Scientist: How does a binder grip a site that mixes tryptophans, a low patch of alanine and glycine, and scattered charges? The target is a putative phiE125 gp8 family phage protein from Alphaproteobacteria.

Its sequence is: MRVVVITPPEPILSWDEAKAHLRLDDDEERVYVESLIAAAQGWIDGPDGWLGRSVGLQTLEFRACGFSRDLLPYRPIVSVESVTYLDRDGEEQVIDPASYEIRNGYLLPATGTSWPWLYSDDEAVRIRYVTGQETPPAAIKQAMLLLIAQWFSFRSNVAEDGAPAELPMAVEALLNTYRVWS

The starting minibinder, 74 residues long, is: MSEIIELIREALRETDDDDLKGFLEALLLGANFSERALERVIDRAEKYAKETKNPRWEEIIEAIREFFEEERRR

The two are predicted to dock like this:
Amino acid sequence: MRVVVITPPEPILSWDEAKAHLRLDDDEERVYVESLIAAAQGWIDGPDGWLGRSVGLQTLEFRACGFSRDLLPYRPIVSVESVTYLDRDGEEQVIDPASYEIRNGYLLPATGTSWPWLYSDDEAVRIRYVTGQETPPAAIKQAMLLLIAQWFSFRSNVAEDGAPAELPMAVEALLNTYRVWS
Amino acid sequence: MSEIIELIREALRETDDDDLKGFLEALLLGANFSERALERVIDRAEKYAKETKNPRWEEIIEAIREFFEEERRR
């Protein structure tokens, strides 16, 4: 199976929140700080992210060779936008939303329906769905703020050393309770 | 990733635009964490470049994007 990002999330931290945390007096560093927000969120959020879950609202596409009761990855699931499949002739078909439902994170056929026959392909089934939270957990936002602050403090060394930053213990502690292990 | 890091460092040494320097520095930090972190900063830099219409900025970010996409295809 494979998961593709269709629409990446918007930033979950605002400039104003980061500015206040860093105790900045003006907007001179806005471009840099907003770029740090993007980097920190990109590291943890969604497919291939450190947390193994979705944080910001985003649209993903799950691709598999068949229909399954398996949980859609990168929870929490907000909604399913579409379910498409390749029929026996290899033609793309869209399943009527009335024919399926989500229950406890499982995609199921609605009562009295069944999944159609599929073309033999690794990505014959495609489920496009929205994941993440409008209001992400405060602990995740706090962890991002701590990481951004550490990166901000190292700025003077980046051009010369390309400095990797060690992960602060507080960042890992805050994020671990939300991490989805393989 | 080390090749894109060196491209970013070269661009950083050559620019005097403070906002572009900020993006390039964030790219260096993100690149050490994950490809996803790097990609999100590139996405943001491209959006900012279009809004500012700065030709030098656009050239540098486009080169970084092209290099990123070539590395990812491998």
């Amino acid at each position: 199976m494979r998961v593709v990002v269709i629409t990446p999330p918007e930033p979950i931290l605002s400039w104003d929140e980061a500015k206040a945390h860093l105790r900045l007096d003006d907007d001179e560093e806005r471009v840099y700080v907003e770029s740090l927000i993007a980097a920190a969120q990109g590291w943890i959020d969604g497919p291939d992210g450190w947390l193994g879950r979705s944080v910001g609202l985003q649209t993903l596409e799950f691709r598999a060779c068949g229909f399954s009761r398996d949980l859609l990855p990168y929870r929490p699931i907000v909604s399913v936008e579409s379910v498409t499949y390749l029929d026996r002739d290899g033609e793309e078909q869209v399943i009527d939303p009335a024919s399926y439902e989500i229950r406890n994170g499982y995609l199921l056929p609605a009562t009295g329906t069944s999944w159609p026959w599929l073309y033999s392909d690794d990505e014959a089934v495609r489920i496009r769905y929205v994941t993440g939270q409008e209001t992400p957990p405060a602990a995740i936002k706090q962890a991002m703020l701590l990481l951004i602050a550490q990166w901000f403090s190292f700025r003077s060394n980046v051009a010369e050393d390309g400095a990797p930053a060690e992960l602060p213990m507080a960042v890992e502690a805050l994020l671990n309770t939300y991490r989805v292990w393989s | 990733m080390s090749e894109i890091i060196e491209l970013i460092r070269e661009a950083l040494r050559e620019t005097d635009d403070d906002d572009l320097k900020g993006f390039l520095e964030a790219l260096l930090l993100g690149a050490n964490f994950s490809e996803r972190a790097l990609e999100r900063v590139i996405d943001r830099a491209e959006k900012y470049a279009k809004e500012t219409k700065n030709p030098r900025w656009e050239e540098i970010i486009e080169a970084i994007r092209e290099f990123f996409e070539e590395e990812r295809r491998r």

Colleague: It has to fit the nonpolar surface while satisfying nearby polar groups, here mainly with its second and third helices. All structures and changes in binding come from computer prediction, with nothing measured at the bench.

Scientist: What happens with the binder mutations D19Y and R36F together?

Colleague: D19 in helix 2 touches target V31, while R36 in helix 3 rests on target P47 and hydrogen-bonds to its backbone. This candidate scores far below the start and has no reliable placement. Phenylalanine cannot make that hydrogen bond, but either mutation could be responsible.

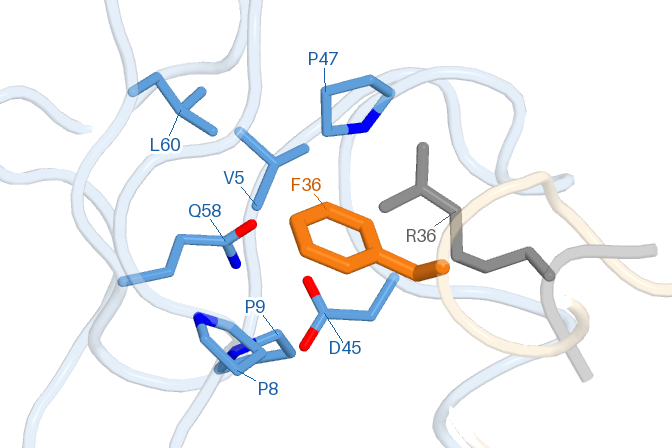
R36F near target P8, P9 and P47, with the old side chain gray, the new one orange and target residues blue. Each close-up shows one of several predicted models, with close polar atoms joined by dashes; a bond that most other predictions lack is treated as absent in the text.

Scientist: And R44K, in helix 3?

Colleague: R44 lies against target A38 and forms a salt bridge with E34. Predicted affinity decreases sharply, and the binder's position becomes uncertain. Lysine keeps the positive charge, so charge alone seems insufficient.

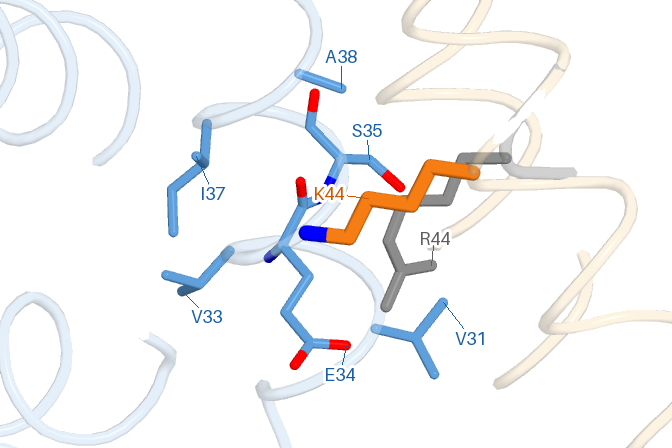
R44K overlaid on the earlier pose, beside target E34, S35 and A38.

Scientist: What about R44Y?

Colleague: It replaces the same arginine beside target E34 and A38. The modelled interface improves, making this the working design. Y44 hydrogen-bonds to E34 and contacts S35, while binder F23 eases off S35. A flat group that donates hydrogen bonds, which arginine and tyrosine both offer, may suit this spot.

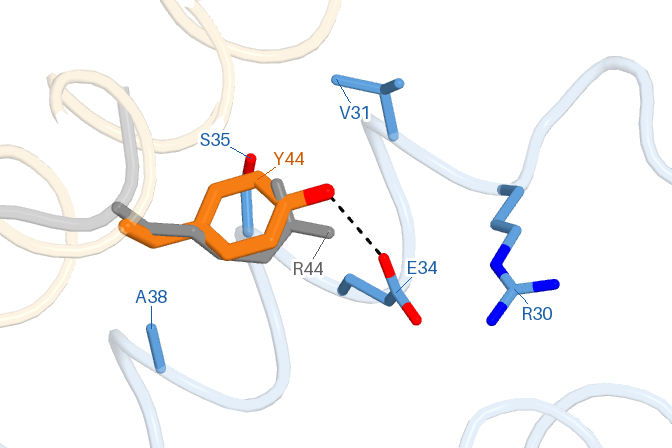
R44Y with target V31, E34, S35 and A38.

Scientist: Suppose we add F23Q and R40M.

Colleague: F23 in helix 2 now only grazes target S35, and R40 in helix 3 covers P8, A38 and G42. Computed binding goes down steeply. Q23 meets target V31, and M40 meets P9, A38, Q41 and G42, but contacts elsewhere disappear, including binder R36's hydrogen bond. The pair may shift how the binder sits.

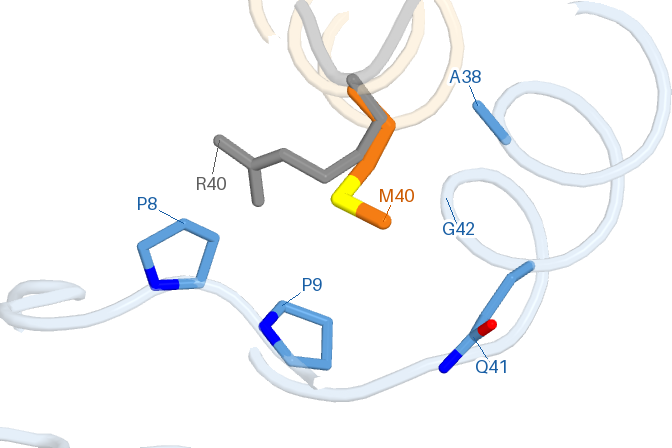
R40M among target P8, P9, A38, Q41 and G42.

Scientist: What does R36G do?

Colleague: In the working design, R36 touches target G42, bonds to the P47 backbone and pairs with D48. Predicted affinity is essentially unchanged, and the mutation is not kept. Glycine only brushes target G42 and W43, suggesting that arginine's polar contacts bring little net gain.

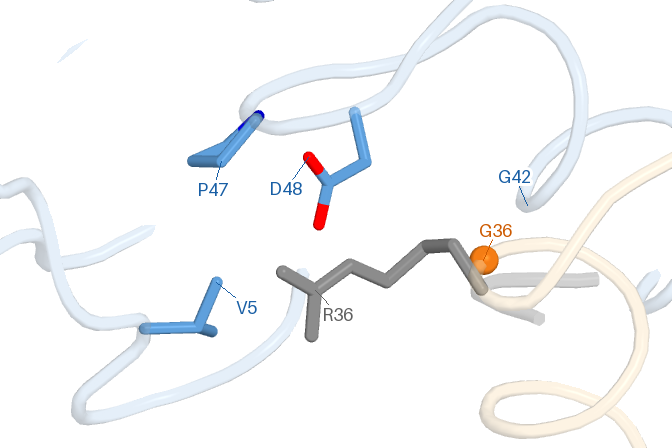
R36G beside target G42, P47 and D48.

Scientist: And F23H?

Colleague: F23 has just that glancing contact with target S35. The mutation is predicted to destabilize the complex severely, leaving no dependable pose. The interface contacts don't explain this; perhaps the nonpolar ring supports the binder's own fold.

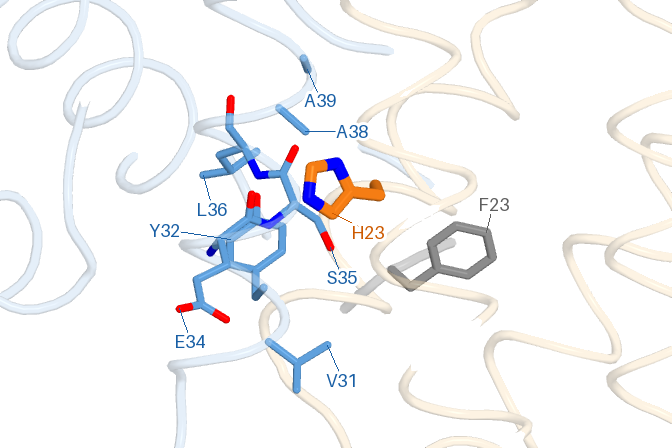
F23H overlaid on the earlier pose, near target V31 and S35.

Scientist: How does F33S fare?

Colleague: F33 in helix 2 leans on target W43 and W151. The modelled interface deteriorates badly. Serine retains only W43, and binder R36 loses its bond to target P47. A small polar side chain probably covers the tryptophans too poorly.

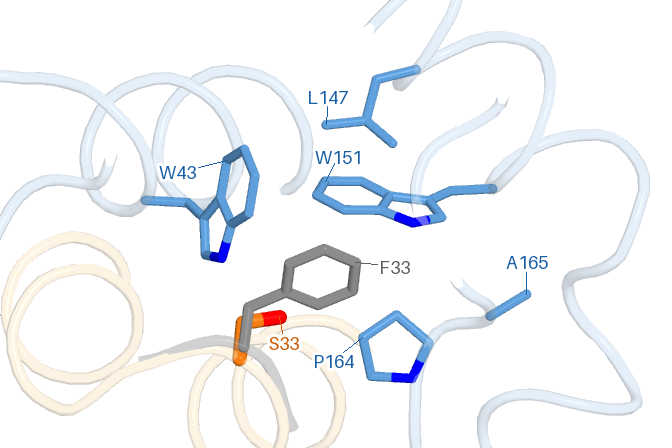
F33S with target W43, L147 and W151.

Scientist: What about A26P?

Colleague: A26 sits within helix 2, against target S35. The candidate scores far below the working design and cannot be placed with confidence. Proline lacks the backbone NH that helical hydrogen bonding needs, so it likely distorts the helix.

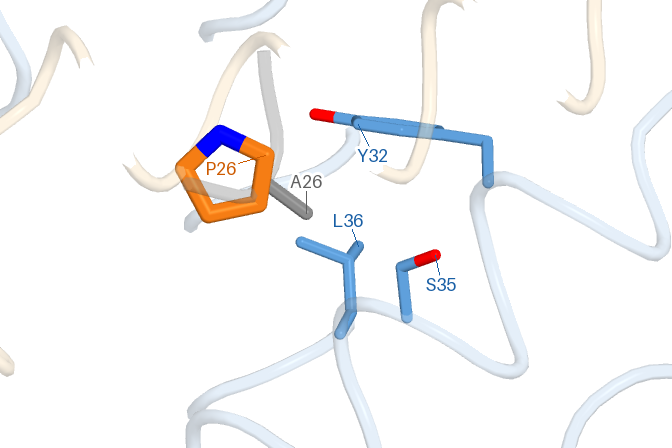
A26P overlaid on the earlier pose, beside target Y32, S35 and L36.

Scientist: And L29Y, a turn along that helix?

Colleague: L29 contacts target W151, V158 and A163. Computed binding holds about level, so leucine stays. Tyrosine keeps those partners, adds L36 and P164, and hydrogen-bonds to the W151 backbone. The cost of accommodating a larger, more polar group may cancel those gains.

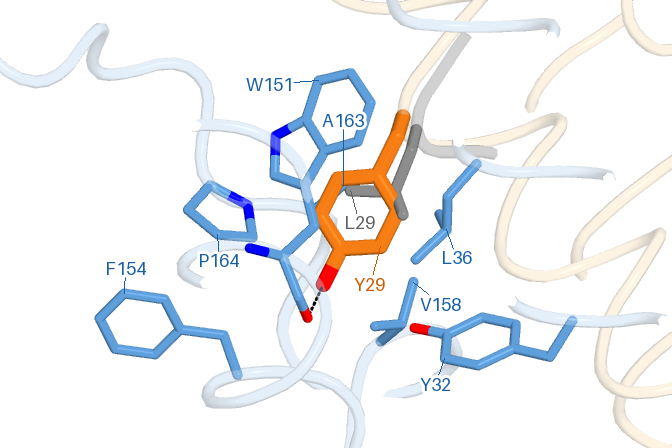
L29Y among target L36, W151, V158, A163 and P164.

Scientist: What follows from E25F?

Colleague: E25, also in helix 2, rests on target Y32 and forms a salt bridge with R155. Predicted affinity decreases. Phenylalanine keeps Y32 but loses R155, which suggests the charge pair is useful.

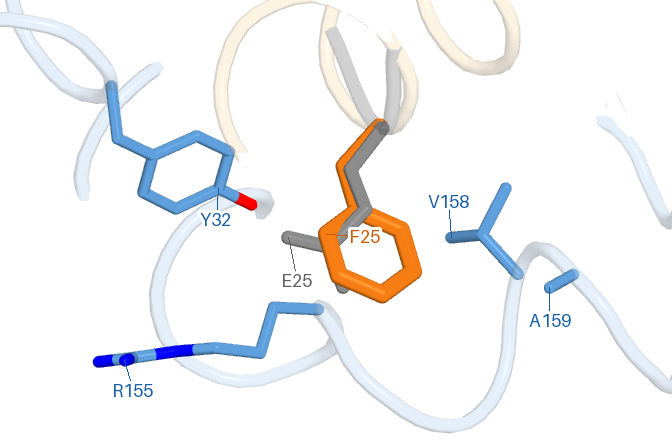
E25F near target Y32 and R155.

Scientist: How about A37I?

Colleague: A37 in helix 3 nestles against target A39 and W43. Computed binding goes down a long way. Isoleucine touches both, but binder R40 and V41 lose target A38, and binder R36 loses G42. The branched side chain probably props the helix away from the surface.

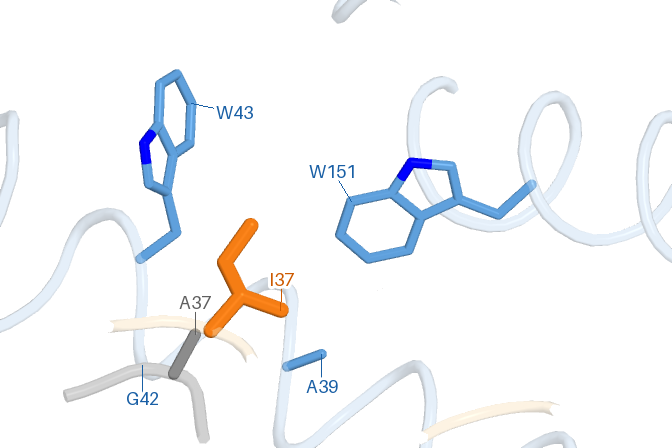
A37I against target A39, G42 and W43.

Scientist: And F33M?

Colleague: This replaces the ring lying on target W43 and W151. The candidate scores above the working design and takes its place. Methionine keeps both tryptophans, perhaps fitting them better through its flexibility. Elsewhere, binder R40 gains hydrogen bonds to target P9 and Q41, while binder R36 loses its salt bridge.

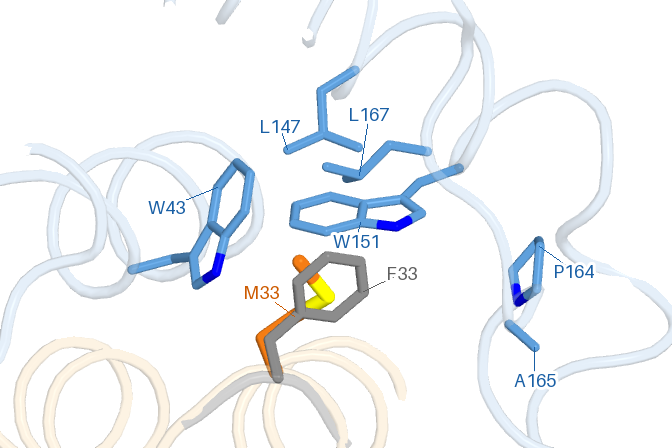
F33M with target W43, L147 and W151.

Scientist: What if R36G and R40M come together?

Colleague: Here R36 bonds to the backbone of target P47 and touches D48, while R40 has those new bonds and covers A38 and G42. The modelled interface is about as good as before, and neither mutation is carried forward. G36 skims target G42 and W43, M40 lies along P11, A38, Q41 and G42, and binder A37 gains a backbone hydrogen bond to G42. A closer backbone approach may offset the lost bonds.

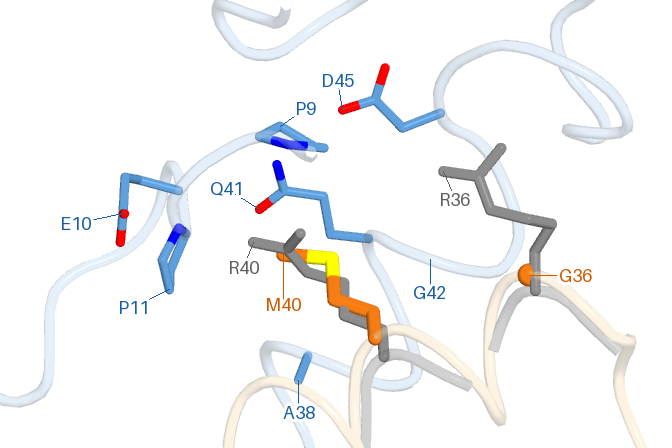
R40M and R36G near target P11, A38, Q41 and G42.

Scientist: And D18H with L29I?

Colleague: Both are in helix 2, where D18 hardly reaches target R155 and L29 touches W151 and V158. Predicted affinity increases, and both join the working design. H18 hydrogen-bonds to target E29 and the E28 backbone, while I29 adds A163 to leucine's partners. Binder R36 regains its salt bridge, and R40 loses its recent hydrogen bonds. Histidine plausibly suits that acidic loop better than aspartate, but the credit cannot be divided.

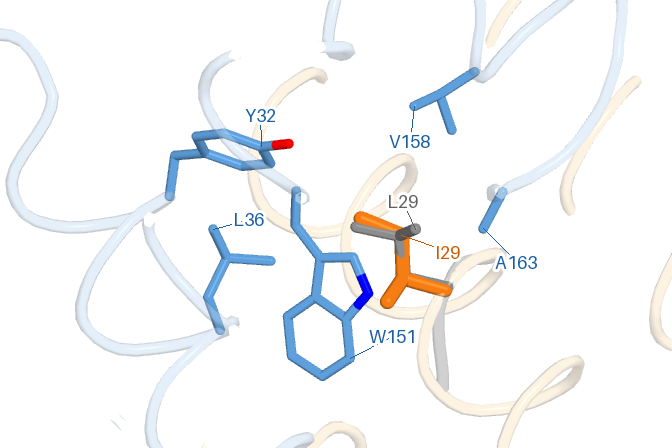
L29I among target W151, V158 and A163.

Scientist: What does A37P do?

Colleague: A37 still sits on target A39 and W43. The mutation is predicted to destabilize the complex. Proline keeps both and adds G42, so the cost may lie in its extra bulk or rigid backbone.

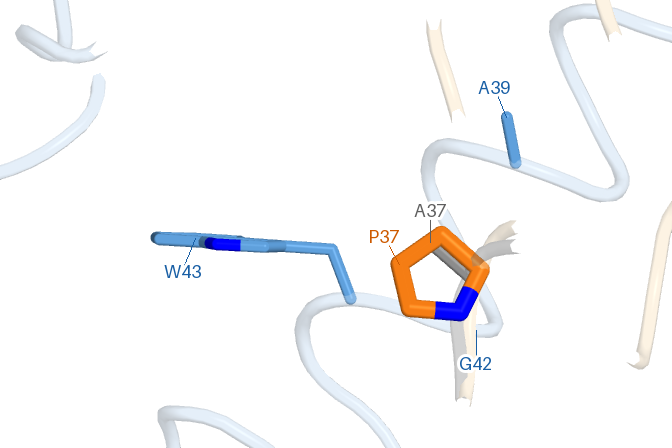
A37P against target A39, G42 and W43.

Scientist: And R40E?

Colleague: R40 lies across target P8, A38 and G42. Computed binding goes down. Glutamate loses P8, and binder R36 loses its bonds to target P47 and D48. Binder E35 also ends up near D48, so extra negative charge may be unwelcome here.

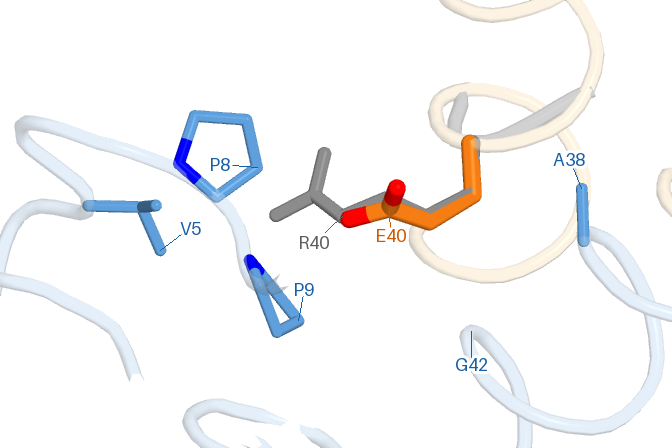
R40E near target P8, A38 and G42.

Scientist: Which design comes out best overall?

Colleague: The one carrying D18H, L29I, F33M and R44Y. It scores far above the start, and its interface is predicted with confidence.

Its sequence is: MSEIIELIREALRETDDHDLKGFLEALLIGANMSERALERVIDYAEKYAKETKNPRWEEIIEAIREFFEEERRR

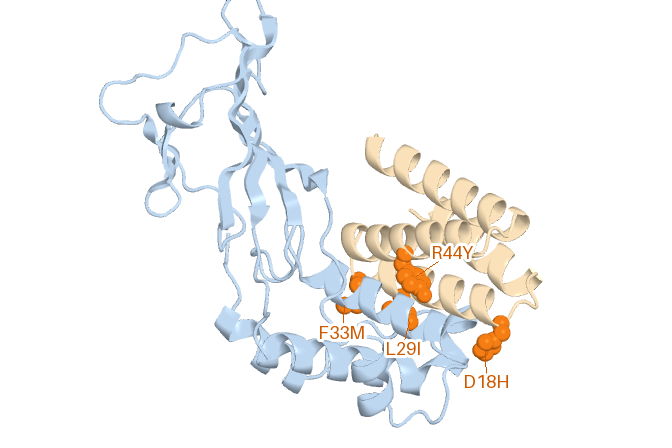
The final complex, with the target pale blue, the binder pale orange and the side chains changed from the start as orange spheres.

Scientist: So what does this target want from a binder?

Colleague: The predictions favor nonpolar side chains against target W43, W151 and V158, with methionine at binder position 33 and a sizeable residue at the more tolerant 29. Alanine is preferred at 37, and tyrosine at 44 facing target E34. They also favor glutamate at 25 for target R155 and, at least alongside I29, histidine at 18 by the acidic loop. Binder F23 is worth keeping despite its scant contact, whereas R36 can give way to glycine. They argue against proline at 26 or 37, bulk at 37, serine at 33, lysine at 44 and negative charge at 40.